What a Helical Glutamate and Its Neighbors Ask of a Nanobody

The most distinctive residue of this site is a glutamate on a target helix: it carries a negative charge, yet has greasy and aromatic neighbors. The target is a DUF1062 domain-containing protein from the Terrabacteria group, and the binder is a nanobody. All structures and outcomes here are computed, not measured, so experiments could disagree with them.

Target sequence: MAFANPKNSIRRCKLSYTNRDENSNTPNESFKVIRKCSVCGKKSIFVNSNKFRVNANGNRIDIWLIYQCRKCKHTYNLTIYERLKKDTLSLELYTSFMENDETLAREYGTDKSIFVKNKAVIDMSSKGGR
Starting binder sequence: QVQLVESGGGLVQPGGSLRLSCAASGFTLMYRHNYWVRQAPGKGPEWLSHMGLNPSDIKYTDSVKGRFTISRDNAKNTLYLQMNSLKPDDTAVYYCVARRVLRPSLEYWGQGTQVTVSS

Backbone model:
Amino acid sequence: MAFANPKNSIRRCKLSYTNRDENSNTPNESFKVIRKCSVCGKKSIFVNSNKFRVNANGNRIDIWLIYQCRKCKHTYNLTIYERLKKDTLSLELYTSFMENDETLAREYGTDKSIFVKNKAVIDMSSKGGR
Amino acid sequence: QVQLVESGGGLVQPGGSLRLSCAASGFTLMYRHNYWVRQAPGKGPEWLSHMGLNPSDIKYTDSVKGRFTISRDNAKNTLYLQMNSLKPDDTAVYYCVARRVLRPSLEYWGQGTQVTVSS
């Protein structure tokens, strides 16, 4: 196989439903997360800080999107990549993570997949994205 | 709103060339893996080409290798497929796909553009 297609065996012939979920007029504000803040000692709202944490160790990198308690600024880091081979990213994209590119951070913050991946509870009373 | 719009399809003779375009809006193509996929009537989808998060990470399926070229213009947020030496077997609807490889993965698909190769 020349390239990976991890979902090819379950994909239907008709592709009509992939764009419909993303064509709504939802706000373009990042999702907020509800969780117990270990510093505040109670359920709190965590918001997108628009900052990444990037650790490089040899040829592997880890990347998180940093969420912060709205009240006390205690952090909750959402995993983006874990043990990613460094050359998987272009220099341009790696630099965007390192420099906390705001567009990049907001695109993750409005992407439900990272909250599901991290088992994070989205605050449905105030959706984070448009 | 998120949208992918393919264009550039049409009728072409065997041996001819076409350039497909896929314009993205509402999100940034270079932050995602990009693919071209085609589907002929009554057949399953065929994933033709892949551009990874590093644009030098390009792969093709054997049936199009050497004939098709994937490229992207980041300033225009547009993906391209240059198709040369077209054959009747290339007749299909062509889709672009933008995918973030996270678990679970979110995929955006275009509506498709028809390519017909016949005498």

Numbering is sequential along each chain. The glutamate is the target's Glu107. At the start, the binder's Thr28 hydrogen-bonds to it and Tyr31 lies against it. Nearby, Arg100 pairs with the target's Asp111, and Asn54 holds the target's Asp87 and Thr88. Each trial below changes the best design so far, called the parent.

What happens with methionine in place of His50 and isoleucine in place of Leu102? His50 rests on the target's Phe3, while Leu102 covers the target's Ile80, Tyr108, Ile114 and Lys117. The pair is predicted to strengthen binding and becomes the new parent. Met50 still meets Phe3, and Ile102 keeps Ile114 and Lys117, but Tyr31 loses a hydrogen bond to the target's Asp101. Uncharged, greasy side chains plausibly suit these surfaces, though the contacts don't show where the gain arises, or from which substitution.

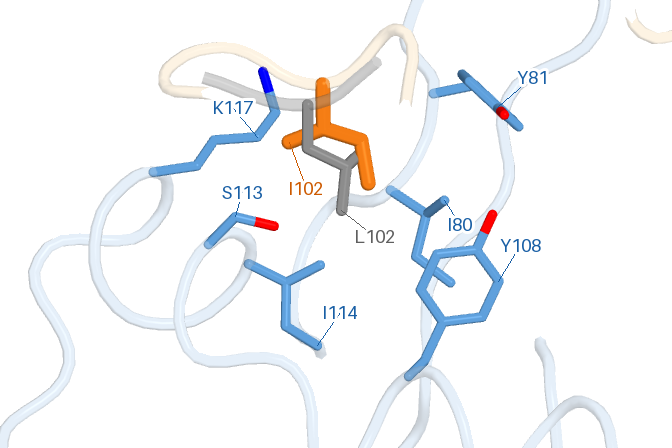
Isoleucine in place of Leu102, with the old side chain in gray, the new one in orange and target residues in blue, including Ile80, Tyr108, Ile114 and Lys117. Only one of the repeated predictions is pictured each time, with dashes for its possible hydrogen bonds; the description keeps to bonds found in a majority of the models.

What does phenylalanine in place of Arg100 do? The arginine hydrogen-bonds to the target's Tyr108, lies against it, and forms a salt bridge with the target's Asp111. The substitution outperforms the parent in silico and is carried forward. Phe100 now rests against the target's Glu107, Tyr108 and Asp111. The pose shifts, and the binder's Arg32 moves its salt bridge from Asp111 to Glu107. An aromatic ring beside Tyr108 probably makes up for the lost charge.

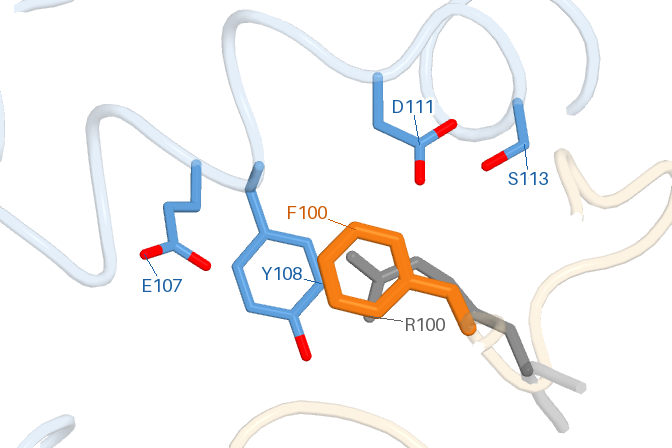
Phenylalanine in place of Arg100, near the target's Glu107, Tyr108, Asp111 and Ser113.

Does position 100 need that ring? This trial puts alanine in place of Phe100, which lies against the target's Glu107, Tyr108 and Asp111. The substitution is expected to hurt, so the parent stays. Ala100 only grazes the target's Asp111 and Ser113, and Arg32 swings back to Asp111. Alanine is probably too small to replace the ring's contact surface.

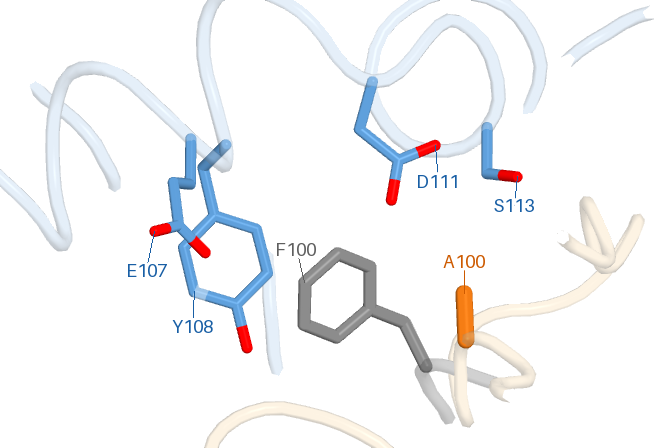
Alanine in place of Phe100, near the target's Glu107, Tyr108, Asp111 and Ser113.

How does the site respond to histidine in place of Thr28 together with isoleucine in place of Tyr31? Thr28 hydrogen-bonds to the target's Glu107 through both backbone and side chain. In this parent, Tyr31 touches the target's Leu93, Thr103, Leu104 and Glu107 and hydrogen-bonds to Asp101. Predicted binding is about level, and the parent is kept. His28 keeps both hydrogen bonds and also rests on Leu104. Ile31 gives up Leu93, Thr103 and Asp101 but reaches Tyr108. Gains and losses may roughly cancel.

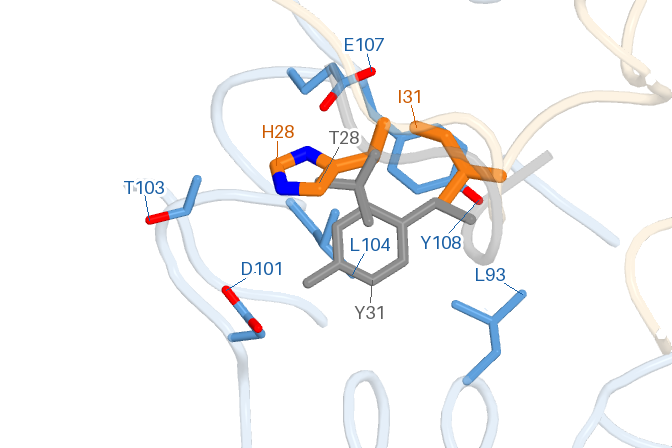
Histidine in place of Thr28 and isoleucine in place of Tyr31, near the target's Leu93, Asp101, Thr103, Leu104, Glu107 and Tyr108.

And a larger ring, tryptophan in place of Tyr31, alongside isoleucine in place of Leu106? Tyr31 has the contacts just described; Leu106 merely skims the target around Asp111, Lys112 and Ser113. This pair underperforms the parent in silico and is set aside. Trp31 keeps the tyrosine's packing but not its hydrogen bond to Asp101, while Ile106 settles against the target's Tyr17, Lys112 and Ser113. The contacts don't account for the drop, and the two substitutions can't be separated.

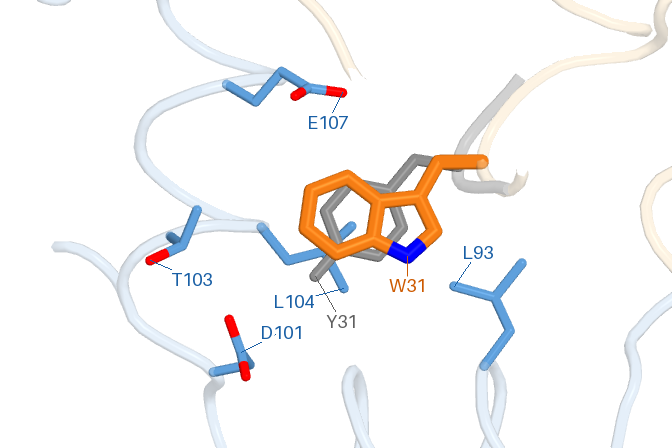
Tryptophan in place of Tyr31, near the target's Leu93, Asp101, Thr103, Leu104 and Glu107.

Can position 54 take arginine in place of Asn54? The asparagine's side chain hydrogen-bonds to the backbone of the target's Asp87, its backbone pairs with that of Thr88, and it rests on Leu89. The substitution is predicted to weaken binding severely, and the parent remains. The model no longer places the binder with confidence, so there are no new contacts to read. Arginine's much greater bulk may not fit here.

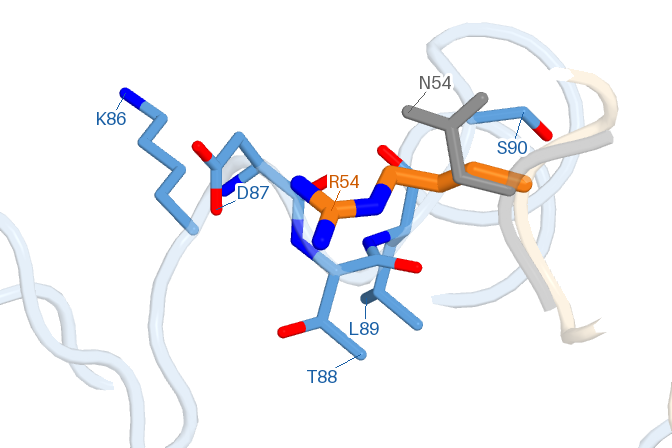
Arginine in place of Asn54, laid onto the earlier design's pose, near the target's Asp87, Thr88, Leu89 and Ser90.

What if proline in place of Phe100 comes with tyrosine in place of Leu106? Phe100 covers the target's Glu107, Tyr108 and Asp111; Leu106 makes only light contact. Together they are expected to hurt, and the parent stands. Pro100 just brushes the target's Asp111 and Ser113, although Tyr106 gains Lys112, Ser113 and Val116. Losing the aromatic ring at 100 is a likely contributor, but this trial can't isolate it.

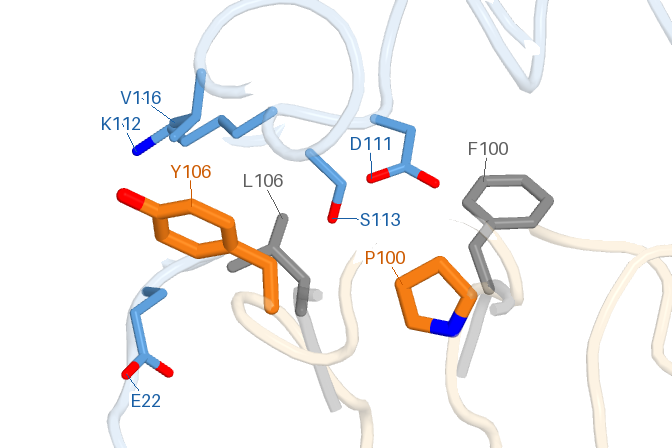
Proline in place of Phe100 and tyrosine in place of Leu106, with the old binder laid onto the new pose, near the target's Asp111, Lys112, Ser113 and Val116.

How do asparagine in place of Tyr31 and serine in place of Pro104 fare? Tyr31 spans the target's Leu93, Thr103, Leu104 and Glu107, and Pro104 sits on Val116. The pair is predicted to weaken binding, so it is not carried forward. Asn31 meets the target's Leu104 and Tyr108, with a hydrogen bond to the latter; Ser104 only skims Ser113. Two small, polar side chains probably cover less greasy surface, but their shares are unknown.

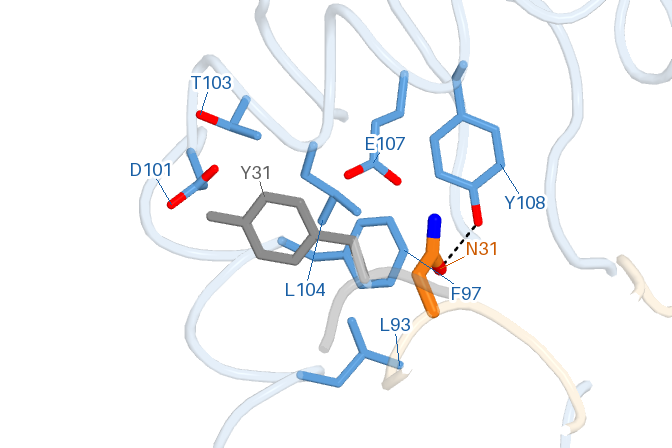
Asparagine in place of Tyr31, near the target's Leu93, Thr103, Leu104, Glu107 and Tyr108.

What follows from tyrosine in place of Phe27 and isoleucine in place of Arg32? Phe27 grazes the target's Glu107, and Arg32 forms a salt bridge with it. In silico the pair underperforms by a wide margin, leaving the parent unchanged. No reliable pose emerges. Isoleucine cannot pair with Glu107's charge, which may matter greatly, though Tyr27 could share the blame.

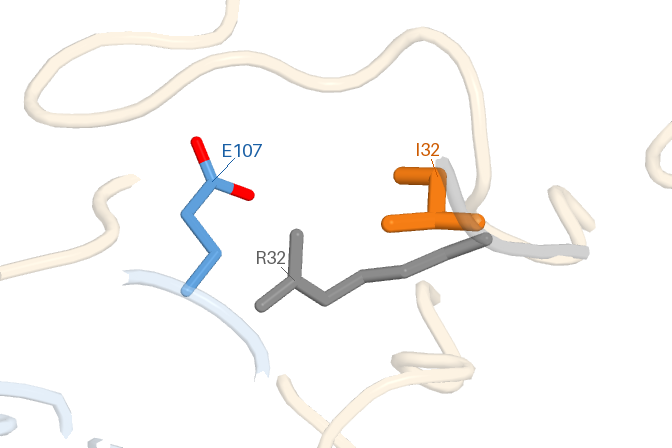
Isoleucine in place of Arg32, laid onto the earlier design's pose, near the target's Glu107.

Now isoleucine in place of Thr28, with aspartate in place of the binder's own Glu107: what changes? Thr28 makes its two kinds of hydrogen bond to the target's Glu107, while the binder's Glu107 only grazes the target's Asn19. The pair is expected to hurt badly, and the parent holds. Ile28 keeps the backbone hydrogen bond but has no side chain able to form the other. Asp107 lightly touches the target's Leu15. The lost hydrogen bond may contribute, but hardly explains so large a fall.

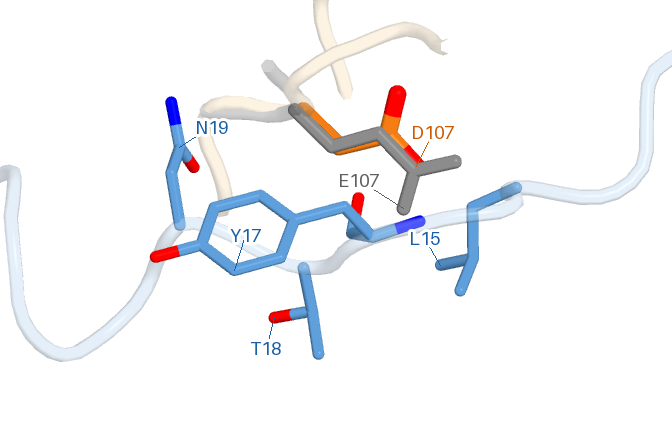
Aspartate in place of the binder's Glu107, with the old binder laid onto the new pose, near the target's Leu15, Tyr17, Thr18 and Asn19.

Does methionine in place of Arg99 matter, when the arginine has no lasting contact with the target? It is expected to help, and the design becomes the new parent. Met99 has no lasting contact either. The pose shifts, but the contacts don't explain the gain.

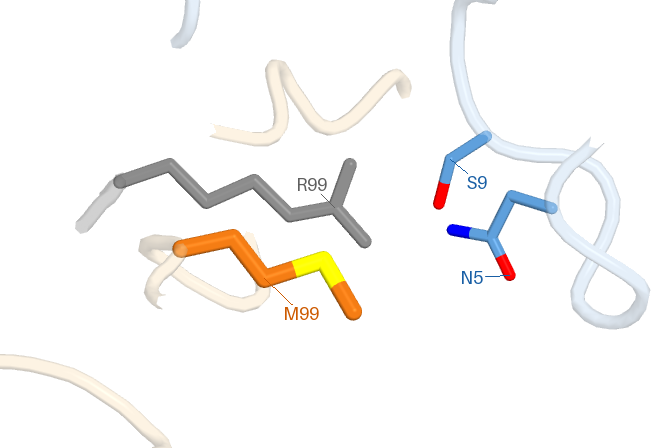
Methionine in place of Arg99, near the target's Asn5 and Ser9.

How much does a hydroxyl count for, with phenylalanine in place of Tyr31? The tyrosine touches the target's Leu93, Thr103, Leu104 and Glu107 and hydrogen-bonds to Asp101. Predicted binding is essentially unchanged, so the parent keeps its tyrosine. Phe31 retains all the packing and loses only the hydrogen bond, which suggests that the ring matters more than the hydroxyl.

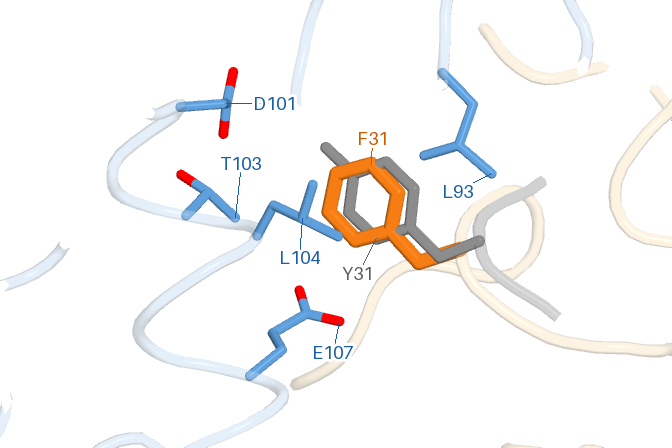
Phenylalanine in place of Tyr31, near the target's Leu93, Asp101, Thr103, Leu104 and Glu107.

What about phenylalanine in place of Pro104, which rests on the target's Val116? The model sees no real difference, and the parent stays. Phe104 leaves Val116 and only skims Ser113, while the neighboring Ser105 gains a hydrogen bond to the target's Asp111. That may offset the loss.

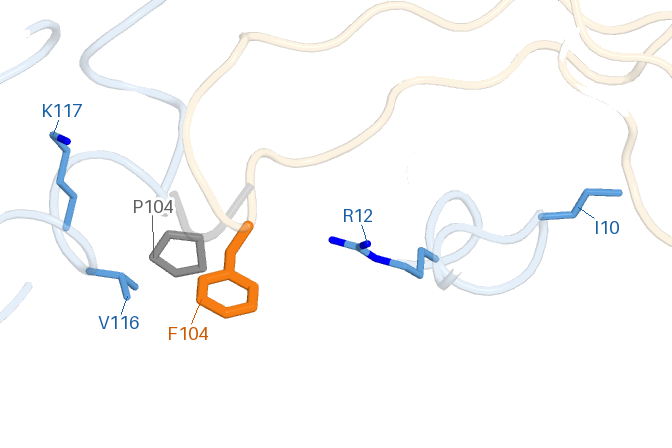
Phenylalanine in place of Pro104, near the target's Ile10, Arg12, Val116 and Lys117.

Would a side chain of nearly the same size do at position 54, with aspartate in place of Asn54? The asparagine still holds the target's Asp87 and Thr88 and rests on Leu89 and Ser90. The substitution is predicted to weaken binding drastically, and the parent is retained. Again no trustworthy pose appears. A negative charge near the target's Asp87 is probably unwelcome.

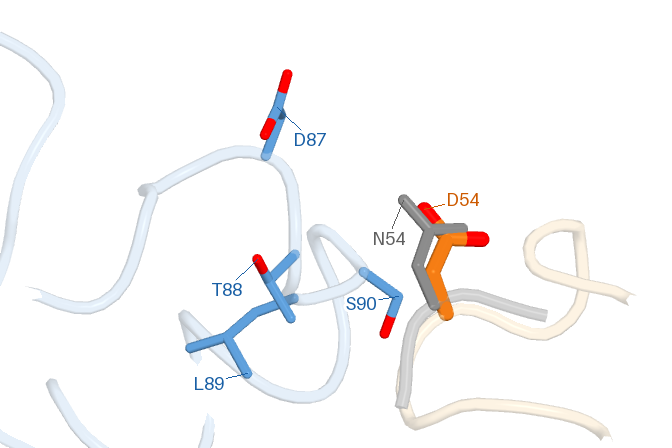
Aspartate in place of Asn54, near the target's Asp87, Thr88, Leu89 and Ser90.

What do asparagine in place of Gly26 and arginine in place of Met30 do together? Gly26 barely reaches the target's Asn28; Met30 rests on Glu92 and Leu93. The pair outperforms the parent in silico and is carried forward. Asn26 has no lasting contact, and Arg30 lightly touches the target's Glu92, Leu93 and Ser96. Ile102 gains contact with Ile80 and Ile114. A positive charge near Glu92 may help, but neither substitution is tested alone.

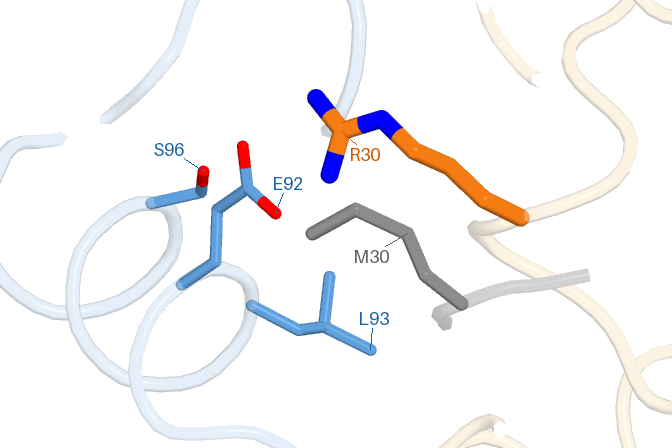
Arginine in place of Met30, near the target's Glu92, Leu93 and Ser96.

That was the last trial, and its design is the overall best, predicted to bind far better than the start. It carries Asn26, Arg30, Met50, Met99, Phe100 and Ile102.

Final binder sequence: QVQLVESGGGLVQPGGSLRLSCAASNFTLRYRHNYWVRQAPGKGPEWLSMMGLNPSDIKYTDSVKGRFTISRDNAKNTLYLQMNSLKPDDTAVYYCVAMFVIRPSLEYWGQGTQVTVSS

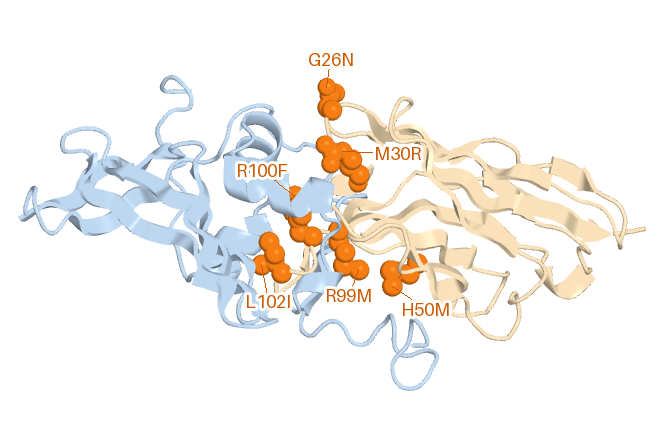
The whole final complex, with the target in pale blue, the binder in pale orange and the side chains that differ from the start as orange spheres.

What does this target want from a binder? The predictions most clearly favor asparagine at 54, facing the target's Asp87 and Thr88: arginine and aspartate each fail there alone, so avoid both bulk and negative charge. At 100 they favor phenylalanine against Glu107, Tyr108 and Asp111. Arginine and alanine each do worse, and proline does too, though in company.

At 31, tyrosine and phenylalanine are interchangeable, and isoleucine holds level alongside His28. The weaker results with tryptophan and asparagine came with other changes. At 28, a side chain that can hydrogen-bond to Glu107 looks sensible, and at 32 a positive one does, but the failures at both positions came in pairs. Greasy side chains at 50 and 102 fit the surfaces around Phe3 and Ile114, again judged only as a pair.

Position 104 tolerates proline or phenylalanine. The gains involving 26, 30 and 99 are worth keeping, but their causes remain open.